Substitutions in a minibinder against a bacterial peroxiredoxin

The target is a bacterial thioredoxin-dependent peroxiredoxin: MNKSVAGAVLALSAAWLAWPAHAALKEGDIAPDFRLQASQAGKPFHYALKDALRKGPVVVYFYPSAFTNGCNVQAHLFAQNVEKFAAAGASIVGVSLDSIARLNDFSADPQFCAGKIPVASDADGKVARAFDLPVTEVPAGRKDTRGIEIDHARTERTTFVVTPDGRVAATVGGVSPDQNVRKALEIVQQLAATKGRKS

The starting design is a 75-residue minibinder: SAAARERKVFRNFAKDVLKTVKENKAAGPGPITAFERQDQRRMIRYFREFFQEHKVTAEDHAYLAQVQQEEREQQ

Here is the predicted structure of the unmutated complex.
């Protein structure tokens, strides 16, 4: 006589592993270092976040794609305000999944970066993912403002203010391109005001 | 003047947005992601605020009205 107990009725799969929703790094998190090919004024160079941080806070702004409506406005506004950021001791770097070839053109365009803003190529999305940002494929045939097909993935518009100690001092997301720039400037000015409080 | 040049730059940005909205409508539903749609709505709101805060021409008013109409039709 076999006494079999059908005891394995429910094994809830551990495959309910909650893959974390991308929430972007937050204030207090360690900002990953990175080294990327970048471009300024149409000239490629190697950008290293640690090198920039030795000089002061860095505004690391992620944007979906060069030569698209919101990203063009955002780059224009950062370029228009670059001297205000510098007066607050901060430098700026834009990061996107665009190729270095696209960023050479974007960095030189007088209506956008205007040679004032370096933009770095995270072509494989590794840096965006290290900042806990999503990387999303673009539907085939999607064109930029020049009518050229976009052939790379995108990340979300999110700005991190990183302090010299390598920590995220603020994260700015979910806002319009103009508010992204304005909030980033306010944050670096606030950091500078706190540092500069003297008798 | 620097102010006149900046207004012209923003007029060109508004023209580009309007062109993109029209092209997306012609392509039909689903050519843009939910993220892109939200980003576009935020940018149209910014242009409304920009033109309300600045001395604008009749041309700027026409573009503002058209941008606002296209936003409603995308909803």
């Amino acid at each position: 006589m076999n006494k079999s107990v059908a005891g394995a009725v429910l094994a809830l799969s551990a495959a309910w592993l909650a893959w974390p929703a991308h929430a972007a790094l937050k204030e207090g998190d360690i900002a990953p270092d990175f080294r990327l090919q970048a471009s300024q004024a149409g000239k490629p160079f190697h950008y290293a976040l640690k090198d920039a941080l030795r000089k002061g806070p860095v505004v690391v702004y992620f944007y979906p794609s060069a030569f698209t409506n919101g990203c063009n406005v955002q780059a224009h506004l950062f370029a228009q305000n670059v001297e205000k950021f510098a007066a607050a001791g901060a430098s700026i770097v834009g990061v996107s999944l665009d190729s270095i070839a696209r960023l050479n053109d974007f960095s030189a365009d007088p209506q956008f970066c205007a040679g004032k803003i370096p933009v770095a190529s995270d072509a494989d999305g590794k840096v965006a993912r290290a900042f806990d940002l999503p990387v999303t494929e673009v539907p085939a045939g999607r064109k930029d403002t020049r009518g050229i097909e976009i052939d790379h993935a995108r990340t979300e518009r999110t700005t991190f203010v990183v302090t010299p100690d390598g920590r995220v001092a603020a994260t700015v997301g979910g806002v319009s391109p103009d508010q992204n720039v304005r909030k980033a400037l306010e944050i670096v000015q606030q950091l500078a005001a706190t540092k500069g409080r003297k008798s | 003047s620097a102010a006149a040049r900046e207004r012209k730059v923003f007029r060109n940005f508004a023209k580009d947005v309007l062109k993109t909205v029209k092209e997306n409508k012609a392509a039909g539903p689903g050519p843009i992601t939910a993220f892109e749609r939200q980003d576009q709505r935020r940018m149209i709101r910014y242009f409304r605020e920009f033109f309300q805060e600045h001395k604008v021409t009749a041309e700027d008013h026409a573009y503002l009205a058209q941008v606002q109409q296209e936003e409603r039709e995308q909803q």

The site on the target includes a helical stretch from Asn69 to Gln80, a patch from Gly174 to Asp178, and loops bearing Pro64, Phe112, Arg142, Arg154 and Arg157. The binder meets it with its first two helices and the loop between them. Every structure and every effect on binding described here is a computational estimate, not a measurement. Each design is made from, and compared with, the best design so far.

Problem: Is Tyr46→Asn, in binder helix 2, likely to harm binding?

Solution: Yes, it is predicted to be very harmful. Tyr46 rests against target Leu77 and Asp178, and with Asn the binder has no reliable modelled position. The short, polar amide probably cannot replace the ring's broad packing surface.

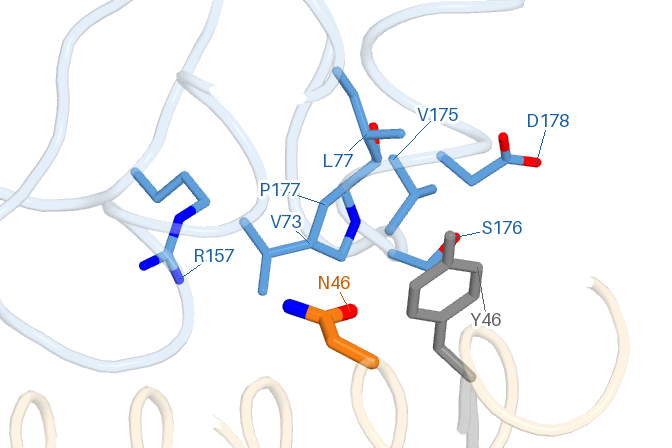
Tyr46→Asn near target Val73, Leu77 and Asp178, with the old side chain gray, the new one orange and target residues blue. Here and below, any dashes link polar atoms that lie close in one sampled model; the text goes by what most predictions agree on, which may be fewer bonds.

Problem: If I introduce Phe13→Leu in helix 1, does predicted binding go down?

Solution: Yes, it drops. Phe13 lies against target Asn72, Val73, His76 and Phe112, whereas the smaller Leu reaches only the first two. Binder Phe35 also loses target Glu156. New contacts from binder Asn12 and Asp16 to target Gln111 and Thr145, respectively, apparently do not compensate.

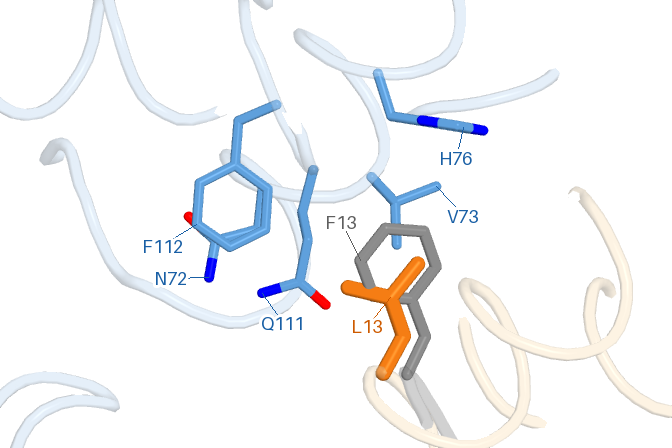
Phe13→Leu beside target Asn72, Val73, His76 and Phe112.

Problem: If Glu36→Tyr were made in helix 2, would you expect a stronger or weaker binder?

Solution: Much weaker, by prediction. Glu36 forms salt bridges with target Arg142 and Arg154, and the Tyr design cannot be placed with confidence. A neutral ring presumably leaves those positive charges without their partner.

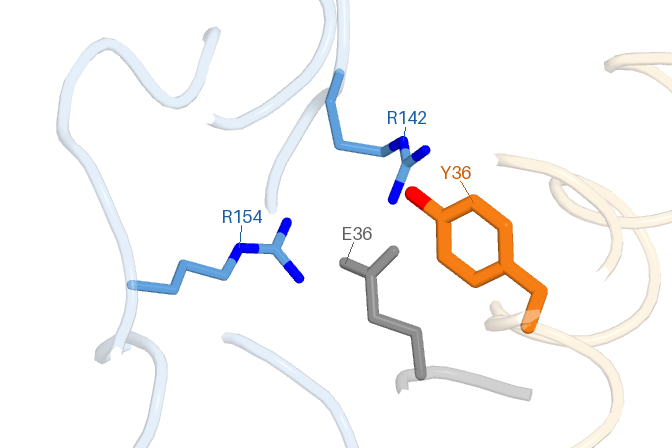
Glu36→Tyr, overlaid on the earlier design's pose, with target Arg142 and Arg154.

Problem: Does Thr57→Asp, in a binder loop, weaken or strengthen predicted binding?

Solution: It strengthens it, and Asp57 is carried forward. Neither residue makes a lasting target contact, while binder Met43 loses target Asn69 and binder Phe47 loses target Val73. The contacts do not explain the gain.

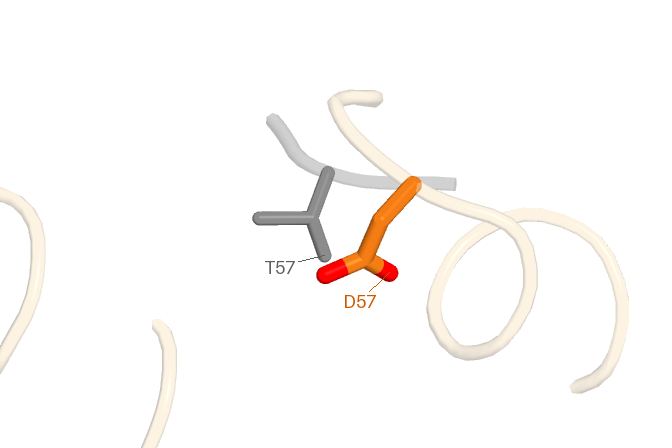
Thr57→Asp, with no target residue near enough to draw.

Problem: Is Pro31→Val + Thr33→Lys, in the loop between helices 1 and 2, likely to harm binding?

Solution: Yes, the predicted harm is large. Pro31 only grazes target Pro139 and Arg142, as Thr33 does target Thr136, yet the new design has no dependable bound arrangement. Losing proline's rigidity or adding positive charge near the target's arginines could be responsible, but the two cannot be separated.

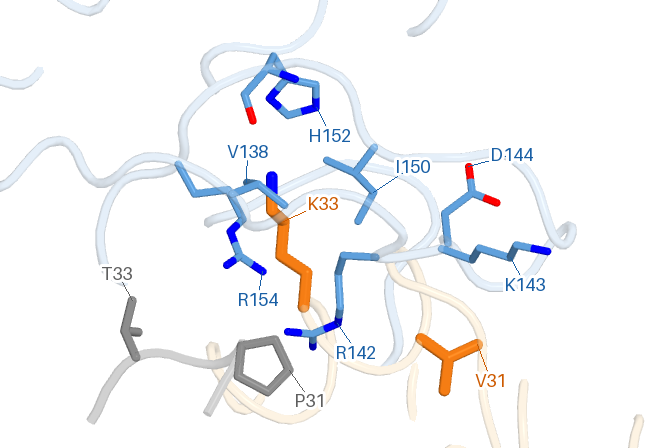
Pro31→Val + Thr33→Lys, overlaid on the earlier design's pose, near target Val138, Arg142 and Arg154.

Problem: If I introduce Glu6→Tyr + Glu36→Tyr, in helices 1 and 2, does predicted binding go down?

Solution: Yes, it drops steeply. Glu6 hydrogen-bonds to target His76 and Gln80, and Glu36 pairs with target Arg142 and Arg154. With both replaced, no convincing complex emerges. Glu36→Tyr is already very damaging alone, so this says little about position 6.

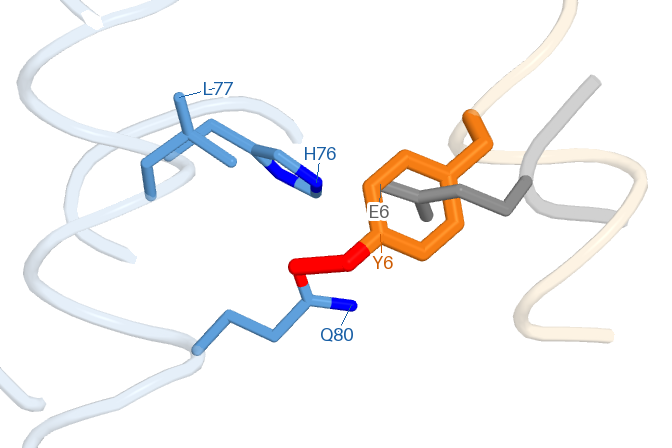
Glu6→Tyr beside target His76, Leu77 and Gln80.

Problem: If Ile32→Val + Met43→Gly were made, would you expect a stronger or weaker binder?

Solution: A far weaker one is predicted, with no trustworthy placement. Loop residue Ile32 only brushes target Arg142, while Met43 in helix 2 nestles against target Gly70, Val73 and Pro177. Glycine removes that side chain and tends to destabilize helices, making it the likelier cause, though neither substitution is tested alone.

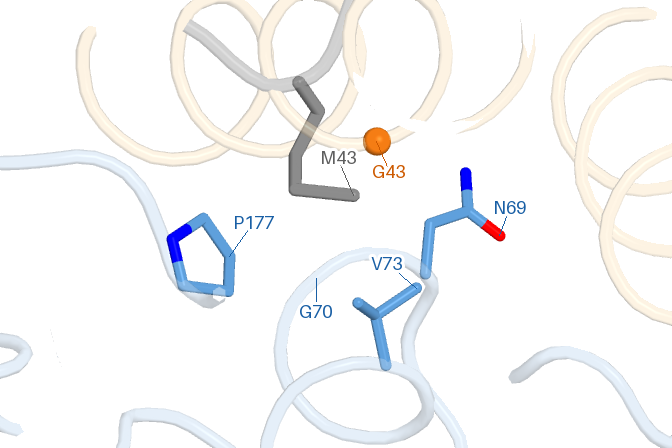
Met43→Gly near target Asn69, Gly70, Val73 and Pro177.

Problem: Does Glu36→Asn weaken or strengthen predicted binding?

Solution: It weakens it greatly, leaving the binder's position uncertain. Asn is polar, but it is shorter than Glu and cannot form salt bridges with target Arg142 and Arg154. Polarity alone seems insufficient.

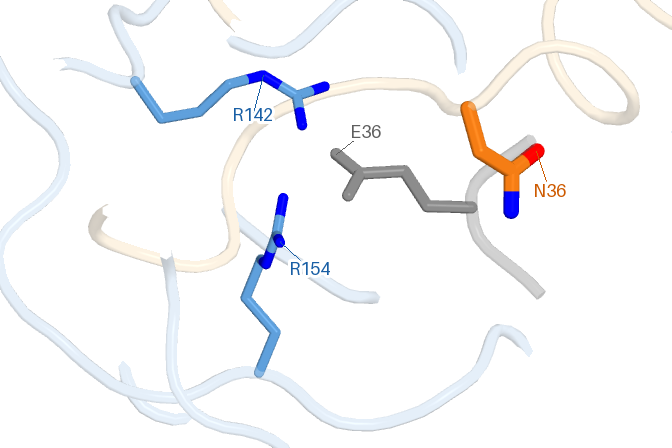
Glu36→Asn, overlaid on the earlier design's pose, with target Arg142 and Arg154.

Problem: With Asp57 now present, is Phe13→Leu likely to harm binding?

Solution: No, it is predicted to be about neutral. Leu again loses target His76, and binder Phe35 again loses target Glu156, but this time Leu keeps target Phe112 along with Asn72 and Val73. That retained hydrophobic contact may explain the milder result.

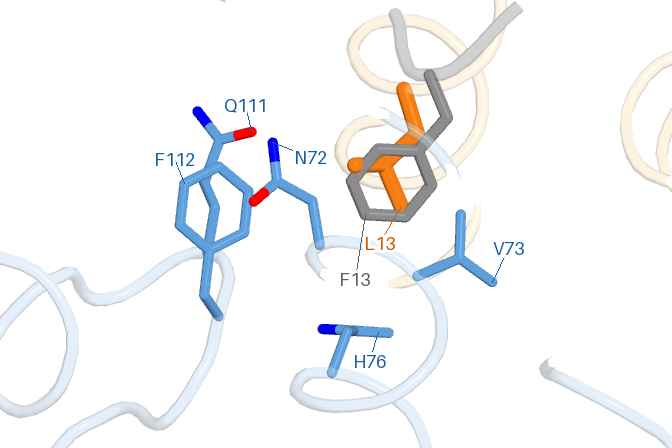
Phe13→Leu among target Asn72, Val73, His76 and Phe112.

Problem: If I introduce Phe35→Lys in helix 2, does predicted binding go down?

Solution: Yes, it falls sharply. Phe35 sits against target Pro64 and Glu156, and the Lys design finds no reliable fit. A flexible, charged chain probably covers proline poorly compared with a flat ring, and target Arg157 may repel it.

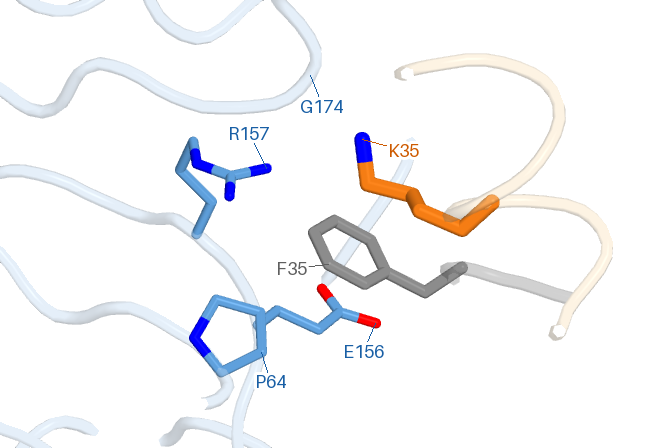
Phe35→Lys near target Pro64, Glu156 and Arg157.

Problem: If Phe13→Tyr were made, would you expect a stronger or weaker binder?

Solution: Weaker, as modelled. Tyr keeps target Val73, His76 and Phe112 and adds a hydrogen bond to the backbone of target Gln111, but loses target Asn72. Accommodating the hydroxyl may cost more than the new bond returns.

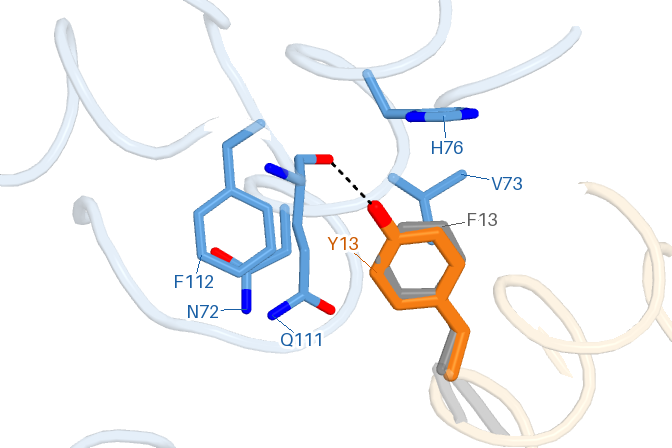
Phe13→Tyr with target Asn72, Val73, His76, Gln111 and Phe112.

Problem: Does Arg42→Thr, in helix 2, weaken or strengthen predicted binding?

Solution: It weakens it severely. Arg42 stretches along target Gly174, Val175 and Ser176 and hydrogen-bonds to the Gly174 backbone, whereas Thr reaches only Ser176. Losing those contacts with nothing gained elsewhere may matter, as may the poor fit of β-branched Thr in a helix.

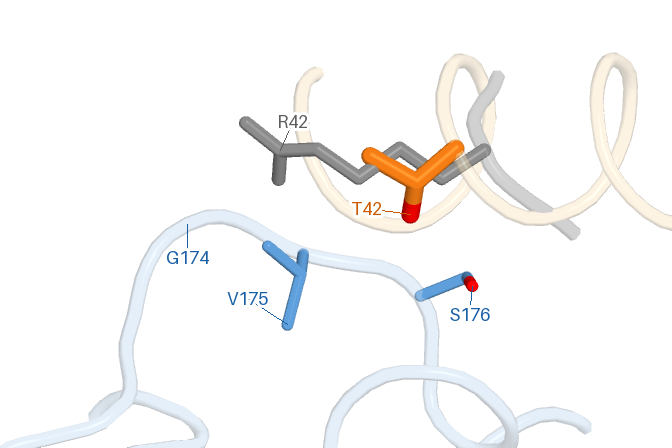
Arg42→Thr beside target Gly174, Val175 and Ser176.

Problem: Is Phe13→Ser likely to harm binding?

Solution: Yes, a large loss is predicted. The ring's packing against target Asn72, Val73, His76 and Phe112 shrinks to a faint touch on Val73. Ser fares worse than Leu or Tyr, suggesting that this position needs hydrophobic bulk.

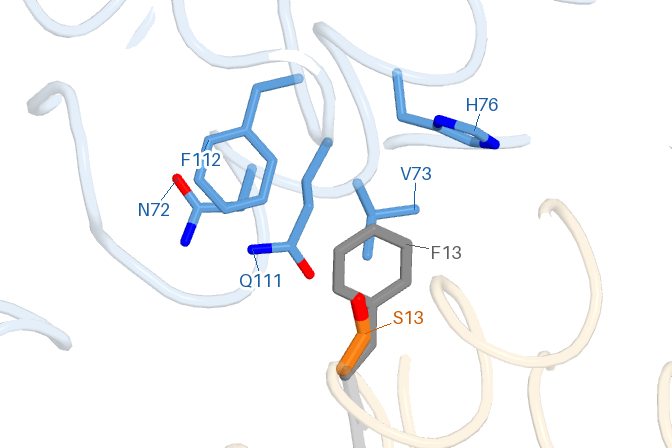
Phe13→Ser near target Asn72, Val73, His76 and Phe112.

Problem: If I introduce Glu36→Lys, does predicted binding go down?

Solution: Yes, by a wide margin, and the modelled complex becomes unreliable. Lys puts a positive charge where Glu pairs with target Arg142 and Arg154, probably turning attraction into repulsion. Like Tyr and Asn, it lacks the carboxylate.

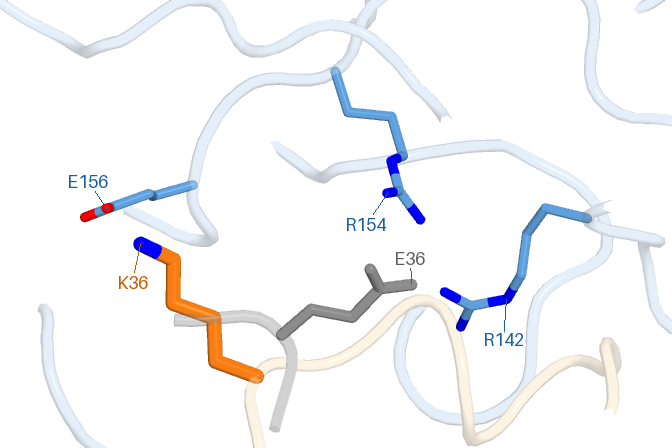
Glu36→Lys, overlaid on the earlier design's pose, with target Arg142, Arg154 and Glu156.

Problem: If Pro31→Tyr + Arg42→Asp were made, would you expect a stronger or weaker binder?

Solution: Stronger, by prediction, and both substitutions are carried forward. Where Pro31 only grazes the target, Tyr31 lies against target Arg142 and makes a backbone hydrogen bond with it. Binder Asn12 gains a hydrogen bond to target Gln111, binder Asp39 gains one to the backbone of target Gly70, and binder Phe35 trades target Glu156 for Arg154.

Asp42, like Thr before it, touches only target Ser176, so the wider contacts of binder Arg42 are not indispensable. Tyr31 may offset their loss, or Asp may suit this arginine-rich site better than Thr. Neither substitution can be credited alone.

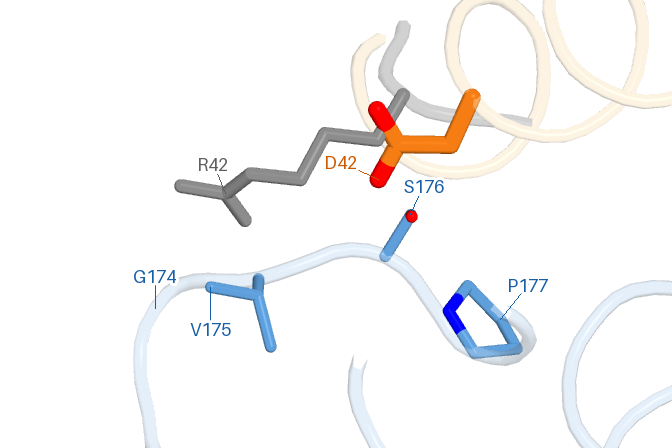
Arg42→Asp near target Gly174, Val175, Ser176 and Pro177.

Problem: Does Val17→Leu, in helix 1, weaken or strengthen predicted binding?

Solution: It strengthens it, and Leu17 joins the best design so far. Both residues touch target Asn69, while binder Phe35, Glu36 and Met43 lose packing against target Arg154, Arg142 and Asn69, respectively. The contacts offer no clear reason, though Leu generally favors a helix more than Val does.

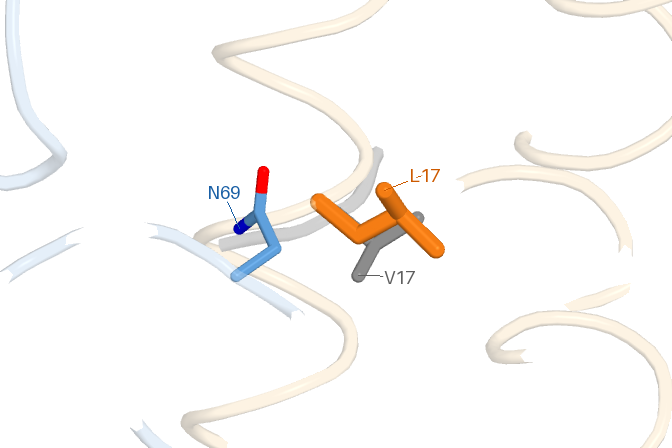
Val17→Leu beside target Asn69.

Problem: Is Phe10→Gln, in helix 1, likely to harm binding?

Solution: No, it is predicted to help, and Gln10 is kept. Both side chains merely skim target His76. Binder Phe35 and Glu36 regain their packing against target Arg154 and Arg142, and binder Phe13 adds target Gln111. Meanwhile binder Arg45 loses a salt bridge to target Asp178, and binder Phe47 loses contact with target Val73. A polar residue may suit this edge of the interface, but these mixed changes leave the cause open.

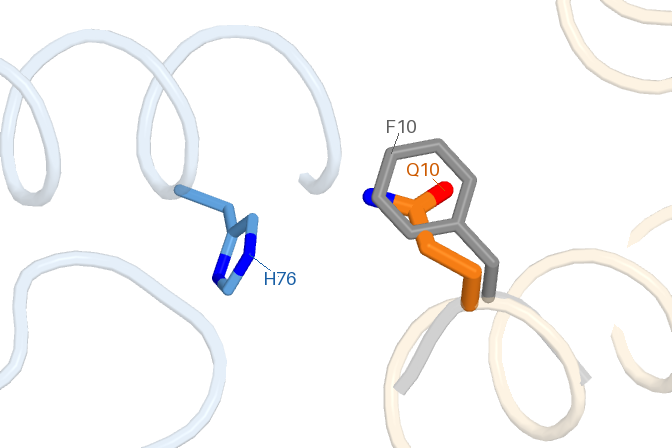
Phe10→Gln beside target His76.

The best design overall carries Phe10→Gln + Val17→Leu + Pro31→Tyr + Arg42→Asp + Thr57→Asp. It has a confidently modelled interface and is predicted to bind far better than the start.

Its sequence is: SAAARERKVQRNFAKDLLKTVKENKAAGPGYITAFERQDQRDMIRYFREFFQEHKVDAEDHAYLAQVQQEEREQQ

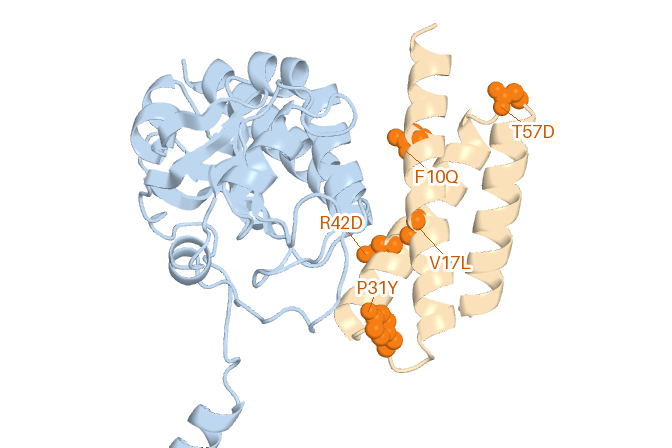
The final complex, with the target pale blue, the binder pale orange and side chains that differ from the start as orange spheres.

Against this target, the predictions favor hydrophobic packing beside a well-placed negative charge. They want Glu at binder position 36, facing target Arg142 and Arg154. They favor aromatic rings at three binder positions: Phe13 against target Val73, His76 and Phe112, Phe35 against target Pro64, and Tyr46 against target Leu77 and Asp178. Binder Met43 probably contributes too, though it is changed only in a pair. The salt bridge from binder Asp39 to target Arg157 appears in both the starting and final designs but is untested.

Around that core, the predictions favor Leu17, polar Gln10, Asp57 away from the interface, and Tyr31 together with Asp42 in the binder. They argue against neutral or positive residues at 36, small polar residues at 13 or 46, Lys at 35, Thr at 42, and the pairs Val31 with Lys33 and Val32 with Gly43. Even conservative replacements for Phe13 bring no predicted benefit: Tyr is worse, and Leu is at best comparable.